# Redesigning a nanobody against a C1q domain-containing protein

The target is the C1q domain-containing protein of *Pinctada imbricata*.

Target sequence: MDVRKDVGFLCSFTNHKVITANSQIKFDKVLRNDGHGYSAKTGIFTAPVEGLYQFYWSLLAAISKNIDINLIHEGKTITRNWIQHLSNHDSATCSNMVYLRVKKGETLFLQTTQSGGKLHSGAYCTFGGELIRY

Starting nanobody, numbered sequentially along the chain: QVQLQESGGGSVQAGGSLKLSCAASGRTFSLATMGWFRQAPGQDREFVATIFWFGTANYADSVKGRFTISRDNAKNTGYLQMNSLKPEDTAVYYCAASYEPVGGDAELYDYWGQGTQVTVSS

The two are predicted to dock like this:
């Protein structure tokens, strides 16, 4: 029997989410959590095994001001998304994906530096990741 | 539902050692994050150490290098080895568990033991 375990998660929101600057965005609806690395209580993925991971997200935001969505790995910003406030737009989606080598026990989450942004509920906002190889 | 029971508390002289145990019943511990917290009289509950089911551990700065958290999933039991004890370590020690990979914030833990007294005399 192959004792390898799949590791991966996919999460979203049950309700619209107002996000807070410099705190992890807490995706409370868990669609997949193989390997049990994702916490809905904190919005943080903690890698249960070391390896090369893929992380991806797509977030629909109500545009009432400028909003950034940033992937944070062990306190470092890995990549940034920016949504510019424009008077003729009601909402916009930002999306990105990275491949990243992650050590066992290391953390990843999405964060904004802007307070008061609103993210849409359900499948409009997803955050996921999975182990590609050891 | 998991129930947690601490044991191994007591009195020791400064510089001494104690090993606390946390026995879990009712549900397997093997996918739980386990934590140790402590509370001295008149103070807020303080994070001591946490260990994920996959073995990675984290410690409060005040105990780093002196305390070691461990677990035996086959026995459904967690442990806190406390060495080089100081009078400042005197507190009631609580075992806690969450079935999510959570850190050192007590609010994130759903299940708690009743506590065991540790007293360190100078």
């Amino acid at each position: 029997m192959d004792v390898r375990k799949d590791v991966g998660f996919l999460c979203s929101f049950t309700n619209h989410k107002v996000i807070t600057a410099n705190s992890q965005i807490k995706f409370d609806k868990v669609l997949r959590n193989d390997g049990h690395g994702y916490s809905a209580k904190t919005g943080i993925f903690t890698a249960p095994v070391e390896g090369l991971y893929q992380f991806y997200w797509s977030l629909l935001a109500a545009i009432s001001k400028n909003i950034d969505i940033n992937l944070i790995h062990e306190g470092k910003t890995i990549t940034r998304n920016w949504i510019q406030h424009l008077s003729n737009h009601d909402s916009a989606t930002c999306s990105n994906m990275v491949y990243l080598r992650v050590k066992k026990g290391e953390t990843l989450f999405l964060q904004t530096t802007q307070s008061g942004g609103k993210l849409h509920s359900g499948a409009y906002c997803t955050f996921g990741g999975e182990l590609i190889r050891y | 539902q998991v129930q947690l029971q601490e044991s191994g508390g007591g009195s020791v002289q400064a510089g001494g050692s104690l090993k606390l145990s946390c026995a879990a019943s009712g549900r397997t511990f093997s996918l739980a994050t386990m934590g140790w917290f402590r509370q001295a009289p008149g103070q807020d509950r303080e994070f001591v150490a946490t260990i994920f089911w996959f073995g990675t551990a984290n410690y409060a700065d005040s105990v780093k290098g002196r305390f070691t958290i461990s677990r035996d999933n086959a026995k459904n039991t967690g442990y806190l080895q406390m060495n080089s004890l100081k009078p400042e370590d005197t507190a009631v020690y609580y075992c806690a568990a969450s079935y999510e990979p959570v850190g050192g914030d007590a609010e994130l833990y759903d299940y708690w033991g009743q506590g065991t007294q540790v007293t360190v005399s100078s």

All structures and binding effects described here are computational predictions, not measurements.

## 1. P101I and V102P

Both substitutions fall in the binder's CDR3 loop, where P101 rests against target H36, G37, Y38 and S39, and V102 grazes target S39 and K41. The design scores far below the starting nanobody, which remains the current lead. No reliable binding arrangement emerges. Proline restricts the backbone, so moving it along by one position may reshape the loop.

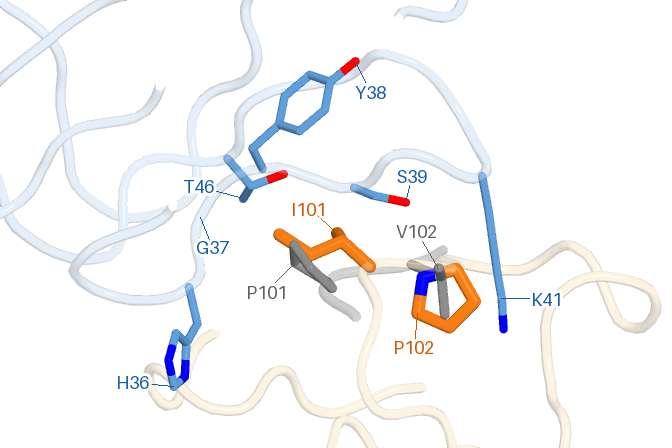
P101I and V102P overlaid on the earlier pose near target H36–S39 and K41, with old side chains gray, new ones orange and target residues blue. Here and below, any dashes link polar atoms that lie close in one sampled model; only those that persist from model to model count as bonds in the text.

## 2. L31F and D110F

In the binder, CDR1 residue L31 lies against target H36, while CDR3 residue D110 forms a salt bridge with target K41. Two phenylalanines here bring a large predicted loss, and the binder's placement becomes uncertain. Removing a negative charge beside the lysine is a plausible cause, though the larger ring at 31 could contribute.

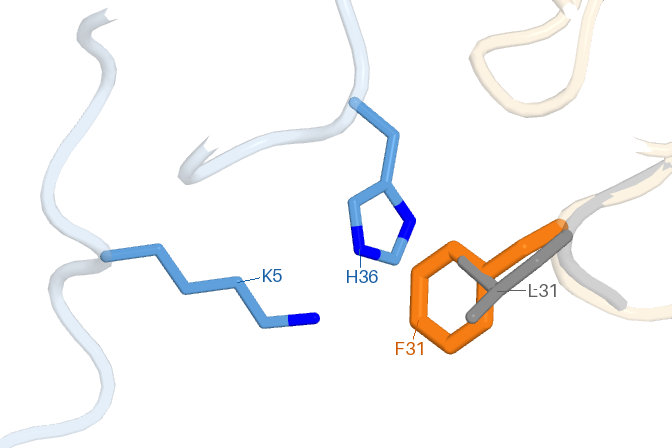
L31F overlaid on the earlier pose, with target K5 and H36.

## 3. S98K and P101A

Binder S98 in CDR3 only brushes target K41, and binder P101 covers the target's H36–S39 stretch. These substitutions are predicted to destabilize the complex severely, leaving no dependable pose. The new lysine may repel target K41, while alanine gives up proline's rigidity and some of its packing surface.

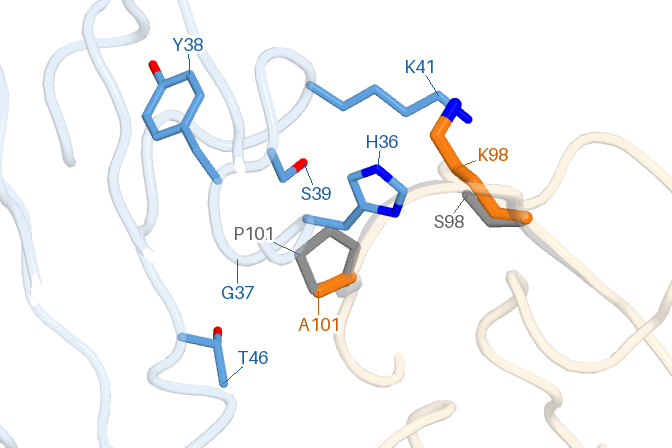
S98K and P101A overlaid on the earlier pose, with target H36–S39 and K41.

## 4. W53Y and S98D

W53, in the binder's CDR2, leans on target H36, and binder S98 makes marginal contact with target K41. This design scores above the start and becomes the current lead.

Y53 now sits against target G35 and hydrogen-bonds to its backbone, while D98 forms a salt bridge with target K41. Glycine's lack of a side chain leaves its backbone accessible, and aspartate complements lysine's positive charge. Either interaction, or both, could explain the gain.

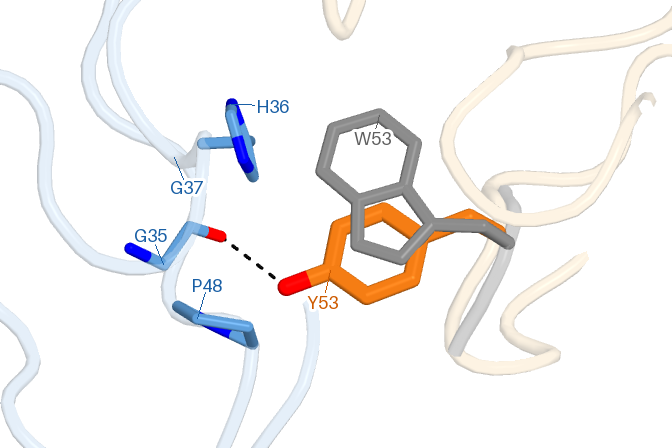
W53Y beside target G35, H36, G37 and P48.

## 5. Y53W, E100D and V102G

Binder Y53 bonds to the target's G35 backbone, and binder V102 now rests on target K41. In CDR3, E100 hydrogen-bonds to target S39 and the backbone of target A40 and K41. The result is a large predicted loss, without a credible pose. Tryptophan was compatible with the starting interface, so suspicion falls more on CDR3: aspartate may be too short to reach glutamate's partners, and glycine may loosen the loop.

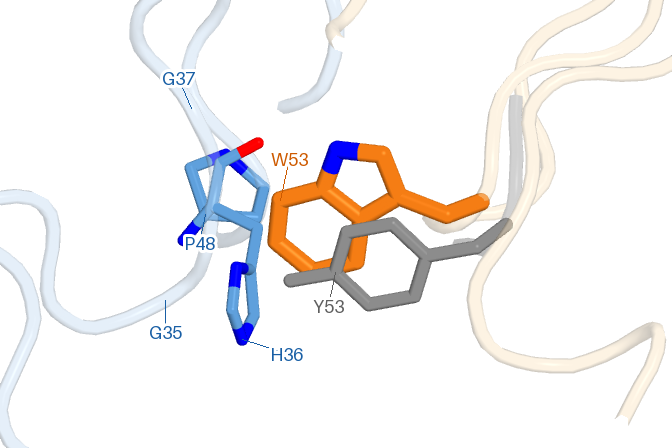
Y53W overlaid on the earlier pose, with target G35–G37 and P48.

## 6. N58K and G103Y

Neither N58 in the binder's CDR2 nor G103 in its CDR3 touches the target consistently. The pair of substitutions is predicted to stabilize the complex and is carried forward. K58 just reaches target G105, and Y103 finds no regular partner, so the contacts do little to explain the gain.

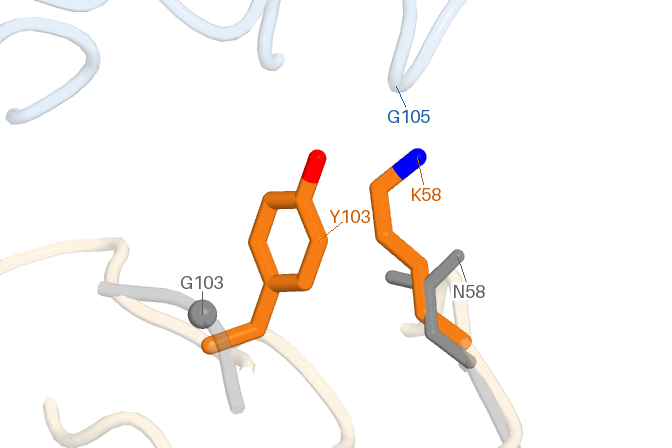
N58K and G103Y, with target G105.

## 7. F52A and Y53L

These neighboring CDR2 rings have separate partners: F52 lies on target T46, and Y53 engages target G35. Replacing them gives a design that scores far below the current lead and cannot be placed reliably. Alanine probably leaves a gap, and leucine's side chain cannot hydrogen-bond, but their individual costs are unknown.

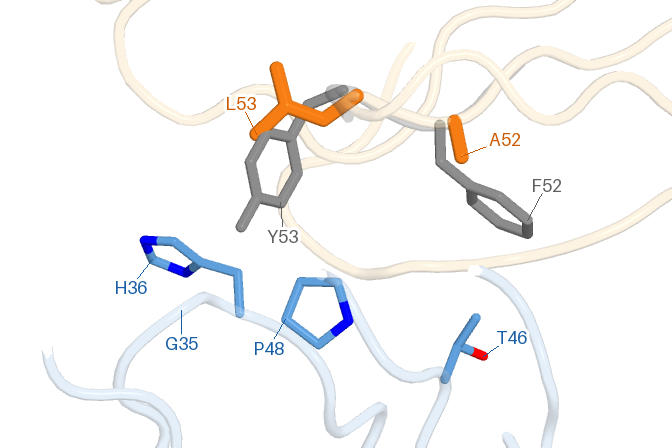
F52A and Y53L, with target G35, H36, T46 and P48.

## 8. S30G, L31Y and T56S

In the binder's CDR1, S30 has no lasting contact and L31 meets target H36. In CDR2, T56 rests on target G105. Together the substitutions yield a predicted gain, making this design the current lead.

G30 still has no regular partner, Y31 keeps the contact with target H36, and S56 only skims target K104 and G105. Elsewhere, binder F54 picks up target T46, while binder P101 loses target H36. Tyrosine may suit the histidine ring, or the smaller serine may let CDR2 settle differently.

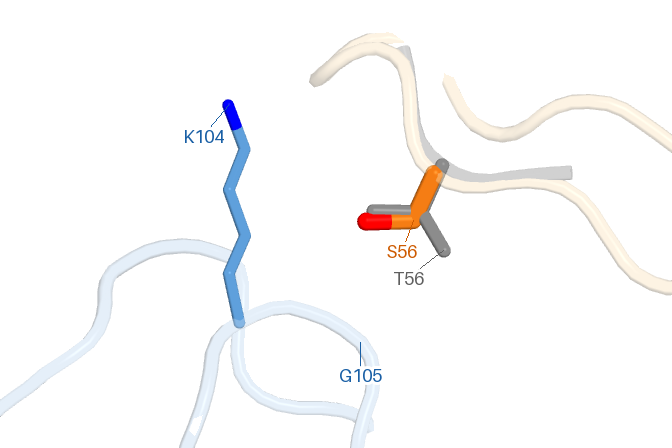
T56S beside target K104 and G105.

## 9. Y31L and Y103L

Binder Y31 sits against target H36, and binder Y103 now lightly touches target T107. With leucine at both positions, the design scores below the current lead.

L31 retains target H36, and L103 grazes target I44. Contacts even appear elsewhere: binder K58 forms a salt bridge with target E74, and target H36 gains packing from binder P101 and a hydrogen bond from the backbone of binder Y99. These contacts do not explain the loss, although the result suggests that at least one tyrosine is useful.

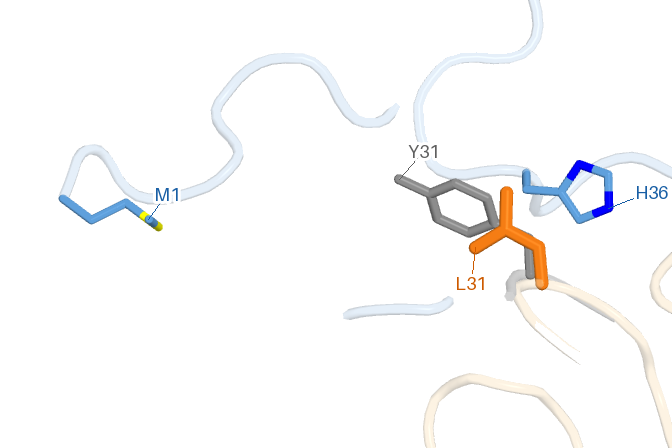
Y31L, with target M1 and H36.

## 10. S56N, D98L and L108F

Binder S56 skims target K104 and G105, and binder D98 pairs with target K41. L108, in CDR3, rests on target T42 and hydrogen-bonds through its own backbone to target K41. A large predicted loss follows, with no well-defined pose. Leucine cannot preserve the salt bridge at 98, which may matter, as may crowding by phenylalanine at 108.

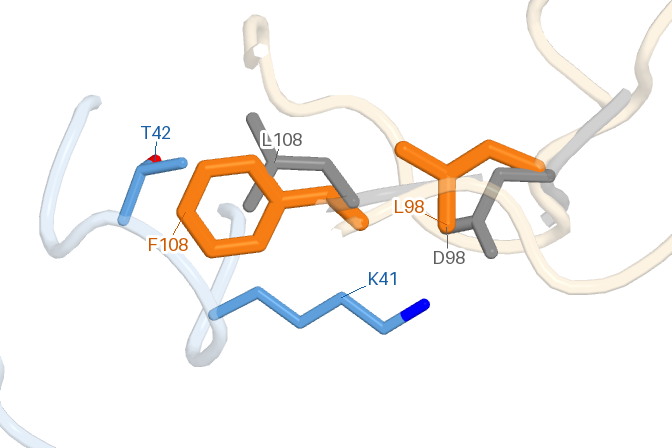
D98L and L108F overlaid on the earlier pose, with target K41 and T42.

## 11. L108R and D110L

Binder L108 contacts target K41 and T42, while binder D110 offers that same lysine a negative charge. The substitutions are predicted to destabilize the complex greatly, and the binding geometry is unresolved. Adding arginine while removing aspartate likely makes this part of CDR3 less welcoming to a positive side chain.

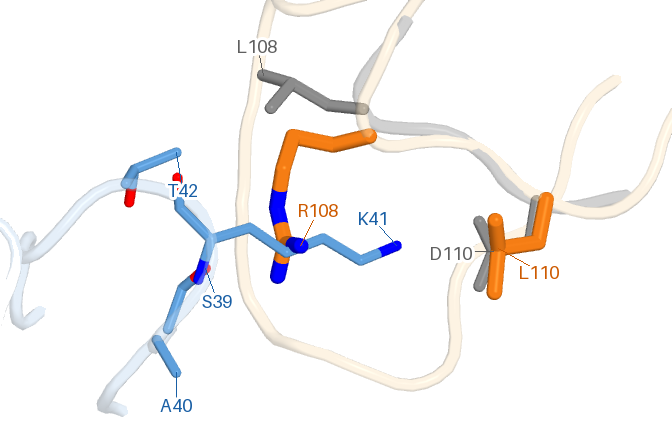
L108R and D110L overlaid on the earlier pose, with target S39–T42.

## 12. Y53F and P101F

Binder Y53 hydrogen-bonds to the target's G35 backbone, and binder P101 fits against target G37, Y38 and S39. This design scores far below the current lead, with no trustworthy placement. Phenylalanine lacks tyrosine's hydroxyl at 53 and may be too bulky for the space proline occupies at 101.

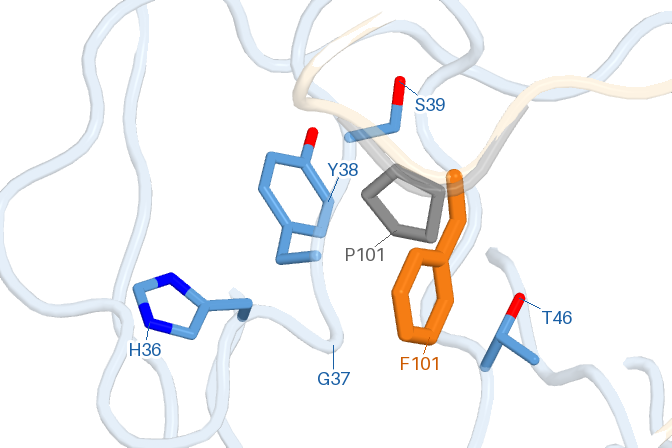
P101F, with target H36–S39 and T46.

## 13. Y31W, F54Y and L108P

Binder Y31 touches target H36, and binder L108 contacts target K41 and T42. In CDR2, F54 nestles among target T46, A47, P48 and K104, its backbone hydrogen-bonding to that lysine. The predicted loss is large, and no convincing pose remains. Proline has no backbone NH and could disrupt the bond from position 108 to target K41. The enlarged aromatic side chains may also fit poorly.

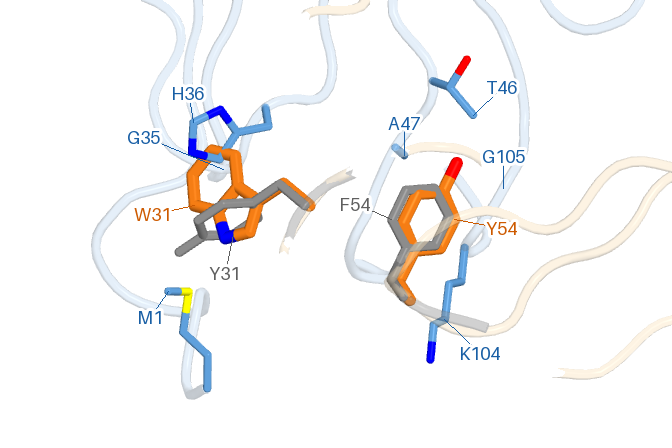
Y31W and F54Y overlaid on the earlier pose, with target H36, T46, A47 and K104.

## 14. Y53I and F54I

The binder's Y53 and F54 together span target G35 and the patch around target P48. Isoleucine at both positions is predicted to destabilize the complex sharply, leaving the binder's position uncertain. Hydrophobicity alone seems insufficient, perhaps because a branched side chain reproduces neither a flat ring nor tyrosine's hydrogen bond.

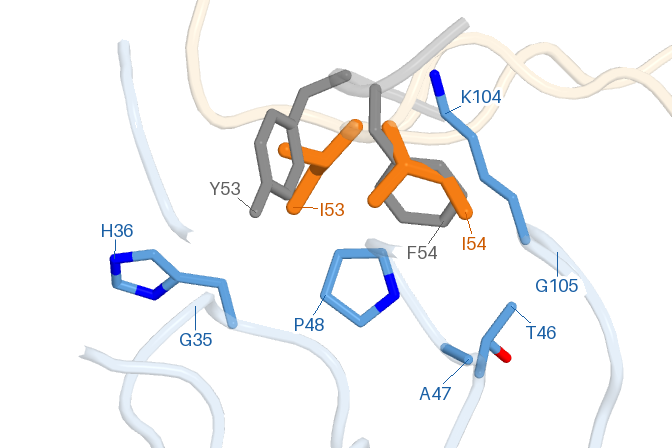
Y53I and F54I overlaid on the earlier pose, with target G35, T46–P48 and K104.

## 15. Y31F and Y53T

Binder Y31 and Y53 engage adjacent target residues, H36 and G35 respectively. The design scores far below the current lead. Neither F31 nor T53 maintains contact with the target. Threonine has a hydroxyl but probably lacks the reach to use it here. F31 may lose its hold because its own hydroxyl is gone or because CDR2 shifts.

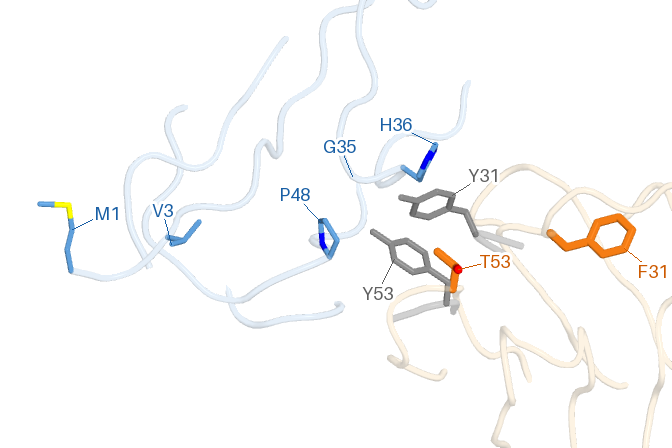
Y31F and Y53T, with target G35, H36 and P48.

## 16. F54V and D110S

Binder F54 covers target T46, A47, P48 and K104, and binder D110 forms a salt bridge with target K41. Shrinking both produces a large predicted loss.

V54 keeps target P48 and K104, including the backbone hydrogen bond, but loses target T46 and A47. S110 hydrogen-bonds to target K41, and binder Y53 gains contact with target P48. These interactions apparently cannot make up for the missing ring, the missing charge, or both.

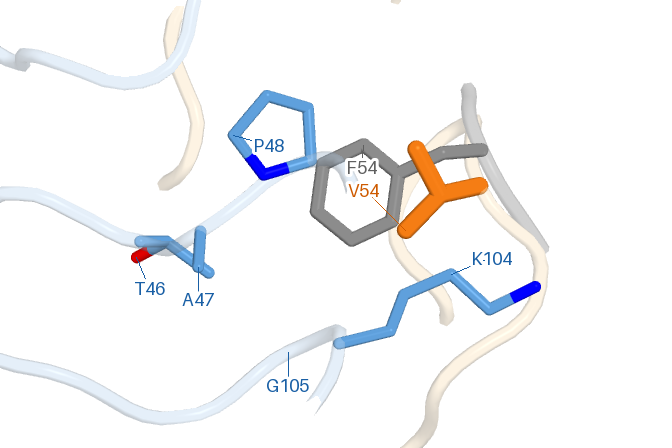
F54V, with target T46–P48, K104 and G105.

## The final design and what the target favors

Design 8 is the best overall. It carries S30G, L31Y, W53Y, T56S, N58K, S98D and G103Y and scores far above the start, with moderate confidence in its predicted interface.

Final sequence: QVQLQESGGGSVQAGGSLKLSCAASGRTFGYATMGWFRQAPGQDREFVATIFYFGSAKYADSVKGRFTISRDNAKNTGYLQMNSLKPEDTAVYYCAADYEPVYGDAELYDYWGQGTQVTVSS

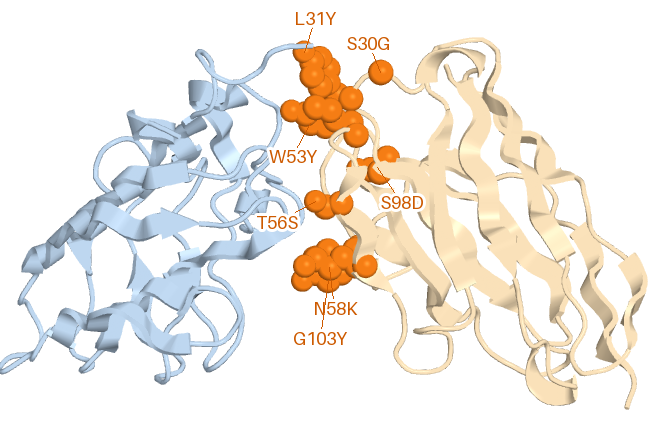
The whole final complex, with the target pale blue, the binder pale orange and side chains that differ from the start as orange spheres.

Because every design combines substitutions, preferences at single positions are inferences. Around target K41, the predictions favor an acidic CDR3: D98 and D110 supply salt bridges, while E100 hydrogen-bonds along target S39–K41. Compact or aliphatic residues complete the fit, with binder P101 against target G37–S39, binder V102 against target K41, and binder L108 against target T42.

In the other binder loops, the predictions favor aromatic side chains: Y31 on target H36, F52 on target T46, Y53 reaching the target's G35 backbone, and F54 across target T46–P48 and K104. Binder K58 also hydrogen-bonds to the target's G105 backbone in the final model, while the roles of binder G30, S56 and Y103 remain unclear.

The predictions argue against removing acids or adding positive charge near target K41, replacing binder P101 or L108, and trading the CDR2 rings for smaller side chains.